# Fitting a minibinder to a protein-glutamate methylesterase

How does a small helical protein cover aromatic rings on a target's loops while also satisfying the polar groups between them and the arginines on a nearby helix? That was the chemical problem posed by this site on protein-glutamate methylesterase from a Moraxellaceae bacterium. Every structure and every verdict on binding here came from computation, with no experimental measurement behind it.

The target sequence was: MARRRVAADPAYSVLAIGASWGGVEALSRFVATLPATWSLPVIIVQHQHATSGTALERILSRQTVLEVIDVNDKQVIESGKIYIAPANYHLLVENDKSFSLSTDAPVNFSRPSIDVTFGSIVDVYAGKCIGVLLTGANEDGVEGMKRIHECGGFTVAQNPDEAEVPTMPAAAIAAGVVDRIACLNEIVPIIIKQLSDGKE

The starting binder, 76 residues long, was: MTYEELVDLMAEVYDEMGADTEEEREAAKAEIVRRYMEAMRRDGEVDDDNEDYENELLSQVFYVVDYMQYLLEKER

In silico complex, binder last:
Amino acid sequence: MARRRVAADPAYSVLAIGASWGGVEALSRFVATLPATWSLPVIIVQHQHATSGTALERILSRQTVLEVIDVNDKQVIESGKIYIAPANYHLLVENDKSFSLSTDAPVNFSRPSIDVTFGSIVDVYAGKCIGVLLTGANEDGVEGMKRIHECGGFTVAQNPDEAEVPTMPAAAIAAGVVDRIACLNEIVPIIIKQLSDGKE
Amino acid sequence: MTYEELVDLMAEVYDEMGADTEEEREAAKAEIVRRYMEAMRRDGEVDDDNEDYENELLSQVFYVVDYMQYLLEKER
């Protein structure tokens, strides 16, 4: 009796998030809003000093029931898991949907770099990606957001009035590559709606 | 401590210690980080028993101080 829609291929296959100064708190609040039923892989690039350990993985793990993983080389990307780019490596996505780690020079004074990872995601997923850019003092991430936006992906920037440091999200907004501006607690609801609309 | 307060702290420490030589810049960085962490502990934002948060905060402060020093040298 009830009409069933046959789902088309998913419009989005990955969620990518970039942050810098203020990012630990922003990311903590963000992952806390992900429902237990969340299905997209989540890839996080937080700017870190080269000597950082794995504390961010443990901090975020306390905020969500989803598995949080500090990425290892050649790790396969799985639905519903949260992946953190390790310090002092660039995090890349390969065509076989696994990660690789690179020691190429820093980009935008950063390794990991948001632009490097987002660009790599676009190279593999094209427009089937969602990009989120949060608080930060650097401009890293703007070109990555542009890549996602121009390929038909969906882009969200943290509201600069909310961000601890507005520089990073404001730069993406000024570049005209942000589809939605939102405060932290609104971002996941916006994405969920976009996922529903994109399944049409 | 806010990002703006960290920027002010950096300027204050550079005035006190100098930042013209690599030795001065390294000494200033260590002092900036020390004062920032002391303020965060004083304000109750870092507890002695939350090692993960403290380690991650150190990472962020070192990153930002290095980045700001890079920006200042670029302006020369």

The binder's third helix supplied most of the interface, while its first two helped surround target Trp21. In each round, a script made one or more replacements in the best design so far, which we will call the template.

## The long contact helix and its scaffold

Round 1 changed aspartate 52 to tryptophan, tyrosine 63 to glutamine, tyrosine 67 to methionine and tyrosine 70 to isoleucine. The aspartate had formed salt bridges with target Arg58 and Arg62. Binder Tyr63 had hydrogen-bonded to target His47, Ser110 and Asn138, and the other two tyrosines had rested on target Phe109.

The combination was predicted to impair binding. The binder adopted a different pose, with its Trp52 against target Phe109 and its Met67 and Ile70 against target Ile59. Losing the polar contacts may have removed what kept the helix in register.

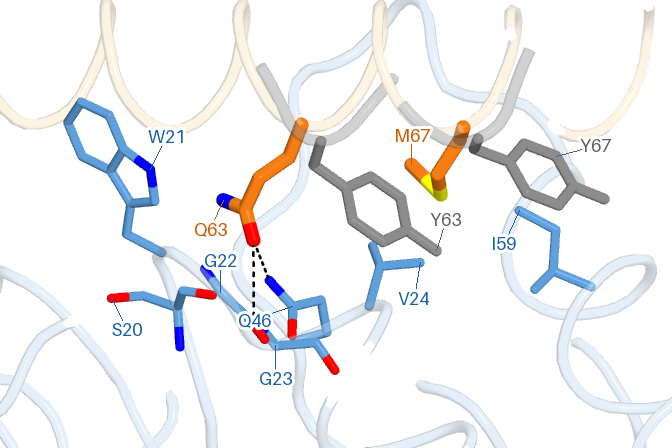
Tyrosine 63 to glutamine and tyrosine 67 to methionine near target Trp21, Val24 and Gln46, with the old binder laid onto the new pose (old side chains gray, new ones orange, target residues blue). Throughout, dashed lines are the polar contacts of just the one model drawn; the description keeps to bonds found in a majority of the models.

Round 2 took arginine 25 to leucine, at a second-helix position with no lasting target contact. Predicted binding was essentially unchanged, and the template stayed. The leucine also failed to engage the target, which probably explained the indifference.

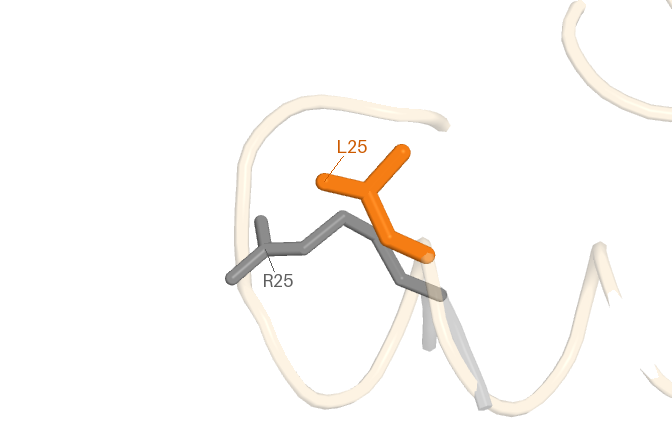
Arginine 25 to leucine, with no target residue near enough to draw.

Round 3 combined tyrosine 3 to leucine, glutamate 56 to arginine, phenylalanine 62 to tyrosine and tyrosine 67 to phenylalanine. Their target partners had included Trp21, Gln48, His49 and Phe109, respectively. This set was predicted to diminish binding severely. The binder could not be placed reliably, leaving no contacts to explain why.

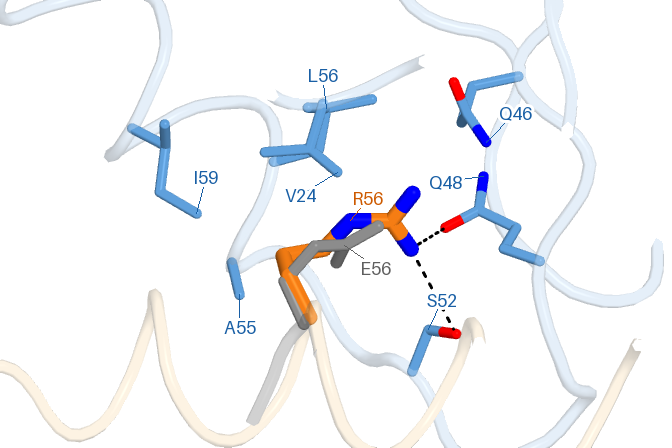
Glutamate 56 to arginine beside target Val24, Gln48 and Ile59.

In round 4 came asparagine 55 to tyrosine, phenylalanine 62 to tyrosine, tyrosine 63 to glutamate and tyrosine 67 to tryptophan. The asparagine had only grazed target Ala55, while the rings had covered target His47, His49 and Phe109. Together, the replacements were predicted to impair binding greatly, and no trustworthy arrangement emerged. Putting a charge where binder Tyr63 had sat was one possible cause.

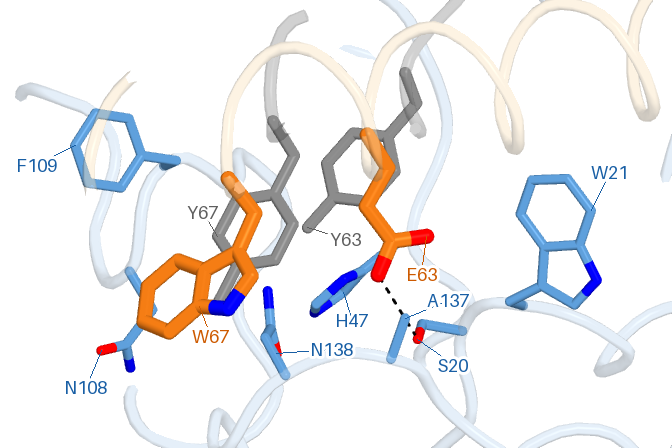
Tyrosine 63 to glutamate and tyrosine 67 to tryptophan near target His47, Phe109 and Asn138.

Round 5 changed aspartate 52 to tyrosine, glutamate 56 to phenylalanine, serine 59 to glutamine and glutamine 60 to valine. On the target, the aspartate had paired with the arginines, the glutamate had hydrogen-bonded to Gln48, the serine had bonded to Ser52 and the His49 backbone, and the glutamine had touched Trp21 and Val24.

These replacements were predicted to diminish binding sharply. Binder Phe56 packed broadly around target Val24 and Ile59, and binder Gln59 found new hydrogen bonds, but the salt bridges disappeared. The added packing perhaps could not repay the lost charge pairing.

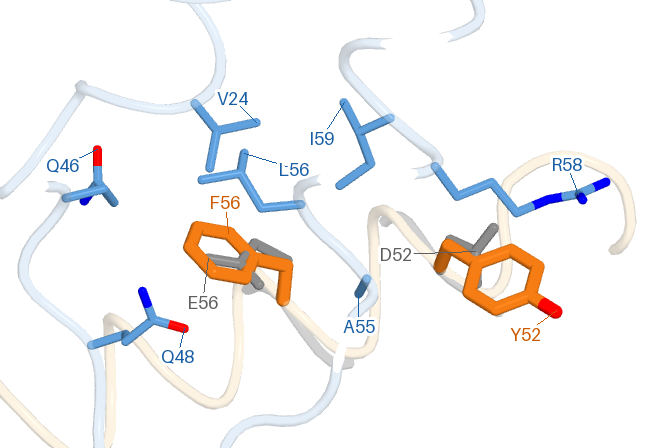
Glutamate 56 to phenylalanine and aspartate 52 to tyrosine facing target Val24, Arg58 and Ile59.

## Around target Trp21 and His47

Round 6 made a single replacement, valine 64 to glutamine, where the valine had leaned on target Trp21. It was predicted to improve binding, and this design became the template. The glutamine kept the same partner, while binder Glu56 lost its hydrogen bond to target Gln48. The contacts offered no clear explanation, though a longer side chain with a polar tip might suit a partly exposed ring.

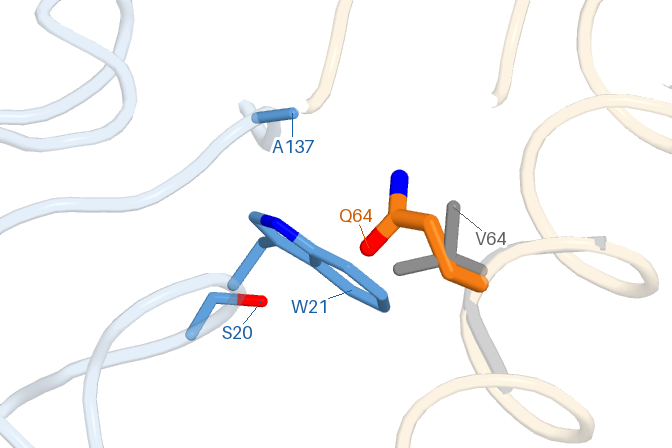
Valine 64 to glutamine beside target Ser20, Trp21 and Ala137.

Round 7 brought glutamate 56 to threonine, tyrosine 63 to histidine, glutamine 64 to proline and tyrosine 67 to histidine. In that order, the old residues had touched target Val24, His47, Trp21 and Phe109, among others. The group was predicted to impair binding severely, and the binder's position became uncertain. Proline, which lacks a backbone amide hydrogen, may have disturbed the helix, although its effect was not isolated.

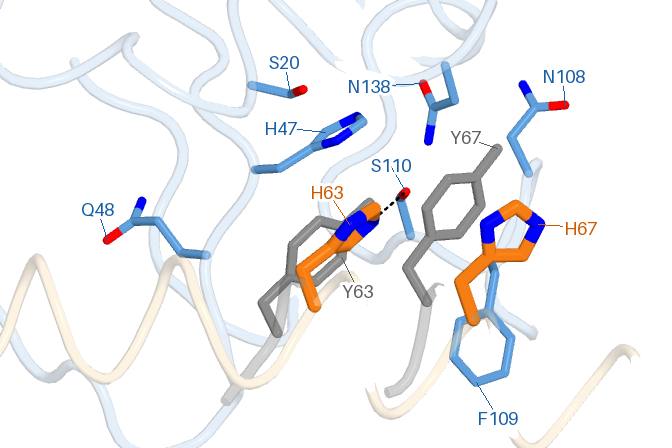
Tyrosine 63 to histidine and tyrosine 67 to histidine near target His47, Phe109 and Ser110.

For round 8, the replacements were leucine 6 to isoleucine, glutamate 56 to aspartate, tyrosine 63 to leucine and tyrosine 67 to lysine. The leucine had met target Trp21, the glutamate target Val24, and the tyrosines target His47 and Phe109. They were predicted to diminish binding by a wide margin. No dependable complex was modelled, but a leucine could not have supplied the hydroxyl bonds of binder Tyr63.

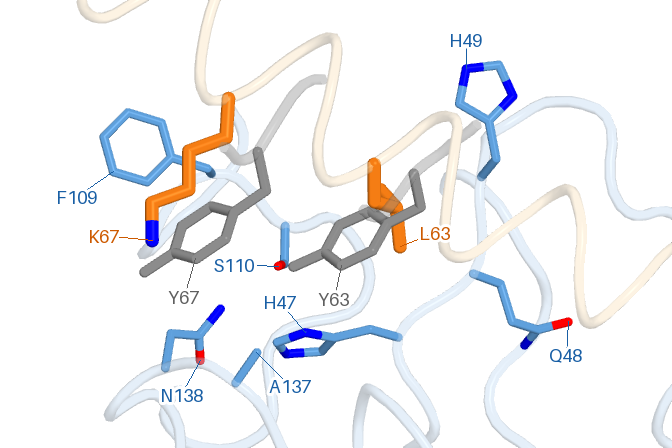
Tyrosine 63 to leucine and tyrosine 67 to lysine near target His47, Phe109 and Asn138.

Round 9 changed only tyrosine 36 to isoleucine. The tyrosine had reached target Trp21 from the second helix. Replacing it was predicted to impair binding. The isoleucine made no persistent target contact, although binder Glu56 regained its bond to target Gln48. The shorter, branched side chain probably could not span the gap.

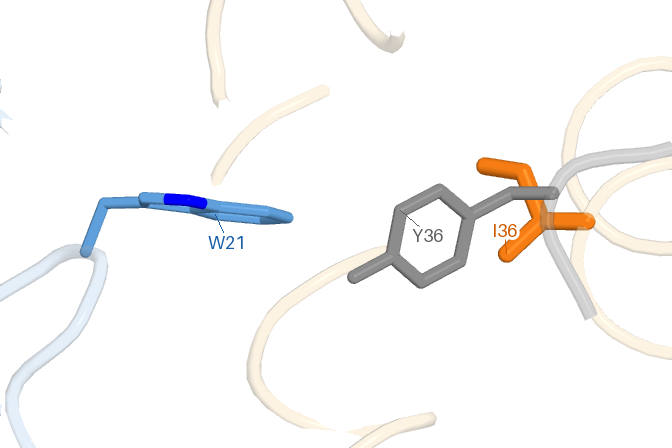
Tyrosine 36 to isoleucine, shown with target Trp21.

## Along target His49 and Phe109

Round 10 tried tyrosine 70 to tryptophan, where the old ring had lain against target Phe109. This was predicted to leave binding about the same, so it was not kept. The tryptophan touched target Asn108 as well, but the extra surface apparently added little.

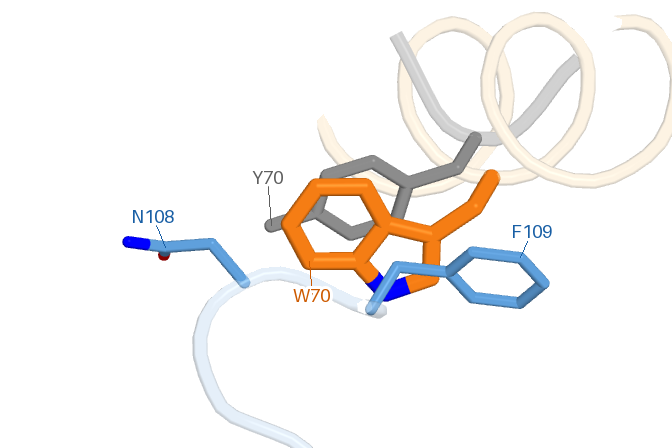
Tyrosine 70 to tryptophan beside target Asn108 and Phe109.

Round 11 joined glutamate 56 to alanine, serine 59 to asparagine, phenylalanine 62 to methionine and tyrosine 70 to arginine. On the target, the glutamate had lain against Val24, Leu56 and Ile59, the serine had bonded to His49 and Ser52, and the rings had met His49 and Phe109.

The set was predicted to boost binding, and all four replacements entered the template. Binder Ala56 touched target Val24, binder Asn59 met target Ser52 without the serine's hydrogen bonds, and binder Met62 stayed on target His49. Binder Arg70 and Lys74 both lay against target Phe109, while binder Gln60 traded its bonds to target Gln46 and His47 for the backbone of target Gly22. Removing a carboxylate from a greasy patch may have helped, but no replacement could be credited alone.

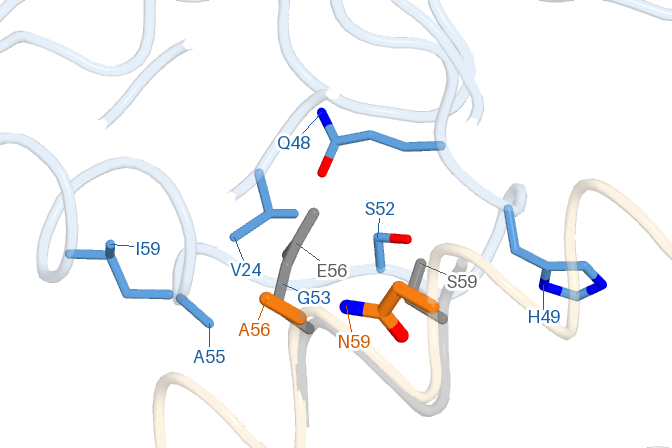
Glutamate 56 to alanine and serine 59 to asparagine near target Val24, His49 and Ser52.

Round 12 changed tyrosine 3 to asparagine, tyrosine 53 to methionine, glutamine 60 to asparagine and tyrosine 63 to leucine. Their target contacts had included Trp21, Val24, the Gly22 backbone and His47, respectively. This combination was predicted to impair binding heavily, and it yielded no credible placement. Losing ring packing and hydrogen bonds together was a plausible reason.

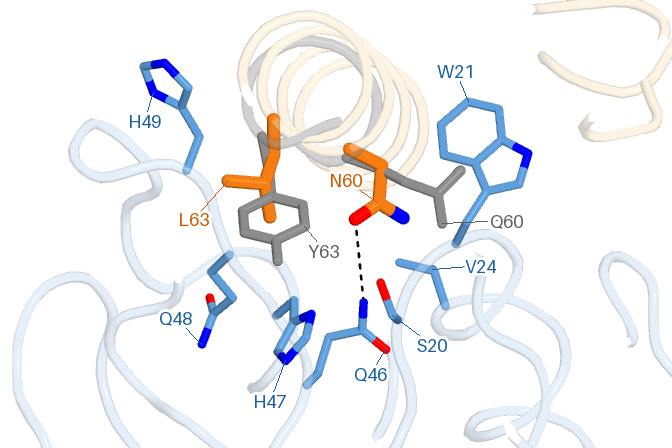
Tyrosine 63 to leucine and glutamine 60 to asparagine near target Trp21, Gln46 and His47.

Round 13 restored three starting residues, taking asparagine 59 to serine, methionine 62 to phenylalanine and arginine 70 to tyrosine, and added glutamine 64 to methionine. The outgoing residues had touched target Ser52, His49, Phe109 and Trp21, respectively.

The result was predicted to diminish binding. The serine recovered its hydrogen bonds and binder Met64 reached target Trp21 and Ala137, but binder Tyr63 lost its packing against target Ser110, and binder Lys74 left target Phe109. Those losses may have outweighed the gains.

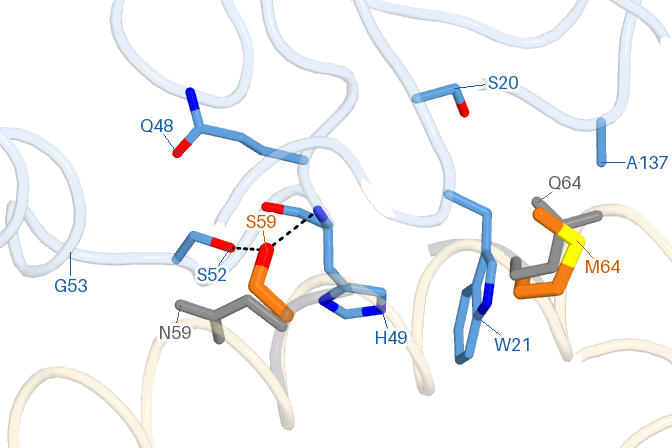
Asparagine 59 to serine and glutamine 64 to methionine near target Trp21, His49 and Ser52.

In round 14, the script changed glutamine 64 to isoleucine, arginine 70 to phenylalanine, leucine 71 to methionine and lysine 74 to tryptophan. The glutamine had contacted target Trp21, and the others had gathered around target Phe109. Collectively, the replacements were predicted to impair binding. Binder Ile64 and Phe70 kept their partners, but binder Met71 and Trp74 found no stable contact. Thinner coverage of target Phe109, or the loss of the glutamine, could have been responsible.

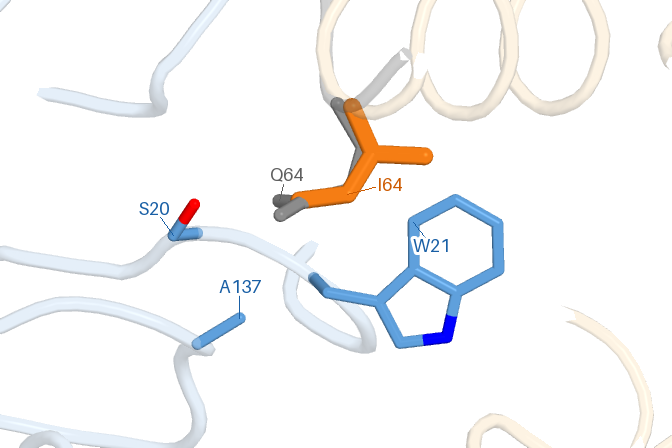
Glutamine 64 to isoleucine beside target Ser20, Trp21 and Ala137.

## The polar centre and the arginine edge

Round 15 combined tyrosine 3 to histidine, tyrosine 36 to histidine, asparagine 59 to tyrosine and tyrosine 63 to lysine. The first two had packed against target Trp21, the asparagine had touched target Ser52, and binder Tyr63 had bonded to target His47, Ser110 and Asn138. These changes were predicted to diminish binding drastically. With no reliable pose to inspect, the cause remained open, though every set that replaced binder Tyr63 had lost ground.

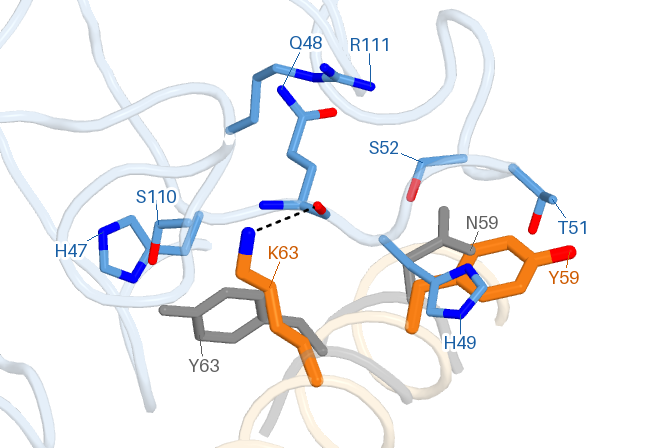
Tyrosine 63 to lysine and asparagine 59 to tyrosine near target His47, Ser52 and Ser110.

Round 16 changed aspartate 52 to arginine alone. The aspartate had touched target Ile59 and formed salt bridges with target Arg58 and Arg62. The charge reversal was predicted to impair binding. The new arginine still touched target Arg58 but sat close to both positive charges, so attraction had probably become repulsion.

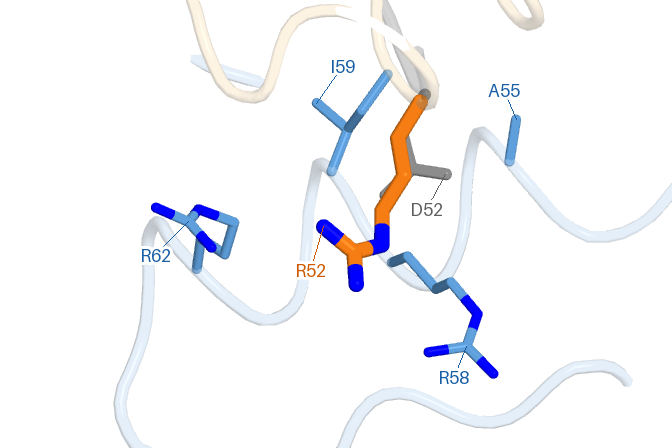
Aspartate 52 to arginine facing target Arg58, Ile59 and Arg62.

## What this surface asked of a binder

The best design overall was the template from round 11. It carried valine 64 to glutamine, glutamate 56 to alanine, serine 59 to asparagine, phenylalanine 62 to methionine and tyrosine 70 to arginine. Together these were predicted to improve binding over the start, with a confidently modelled interface.

Its sequence was: MTYEELVDLMAEVYDEMGADTEEEREAAKAEIVRRYMEAMRRDGEVDDDNEDYENALLNQVMYQVDYMQRLLEKER

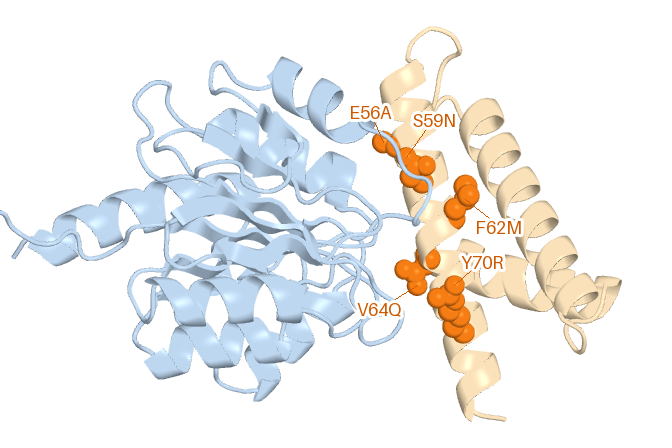
The whole final complex, with the target pale blue, the binder pale orange and side chains that differ from the start as orange spheres.

The clearest preferences came from single replacements. The predictions favored a negative charge at binder position 52, facing target Arg58 and Arg62. Around target Trp21, they favored glutamine over valine at binder position 64 and a long-reaching ring at 36, in a cradle completed by binder Tyr3, Leu6, Gln60 and Val61.

The grouped replacements gave more tentative advice. They favored keeping binder Tyr63, whose ring and hydroxyl served the polar centre around target His47, Ser110 and Asn138. They also favored a small alanine at binder position 56 together with Asn59 and Met62, and coverage of target Phe109 by binder Tyr67, Arg70, Leu71 and Lys74.

The predictions argued against a positive charge beside the target's arginines, a shorter side chain at binder position 36, and stripping several interface tyrosines at once. Extra bulk or additional hydrogen bonds did not, by themselves, ensure better predicted binding.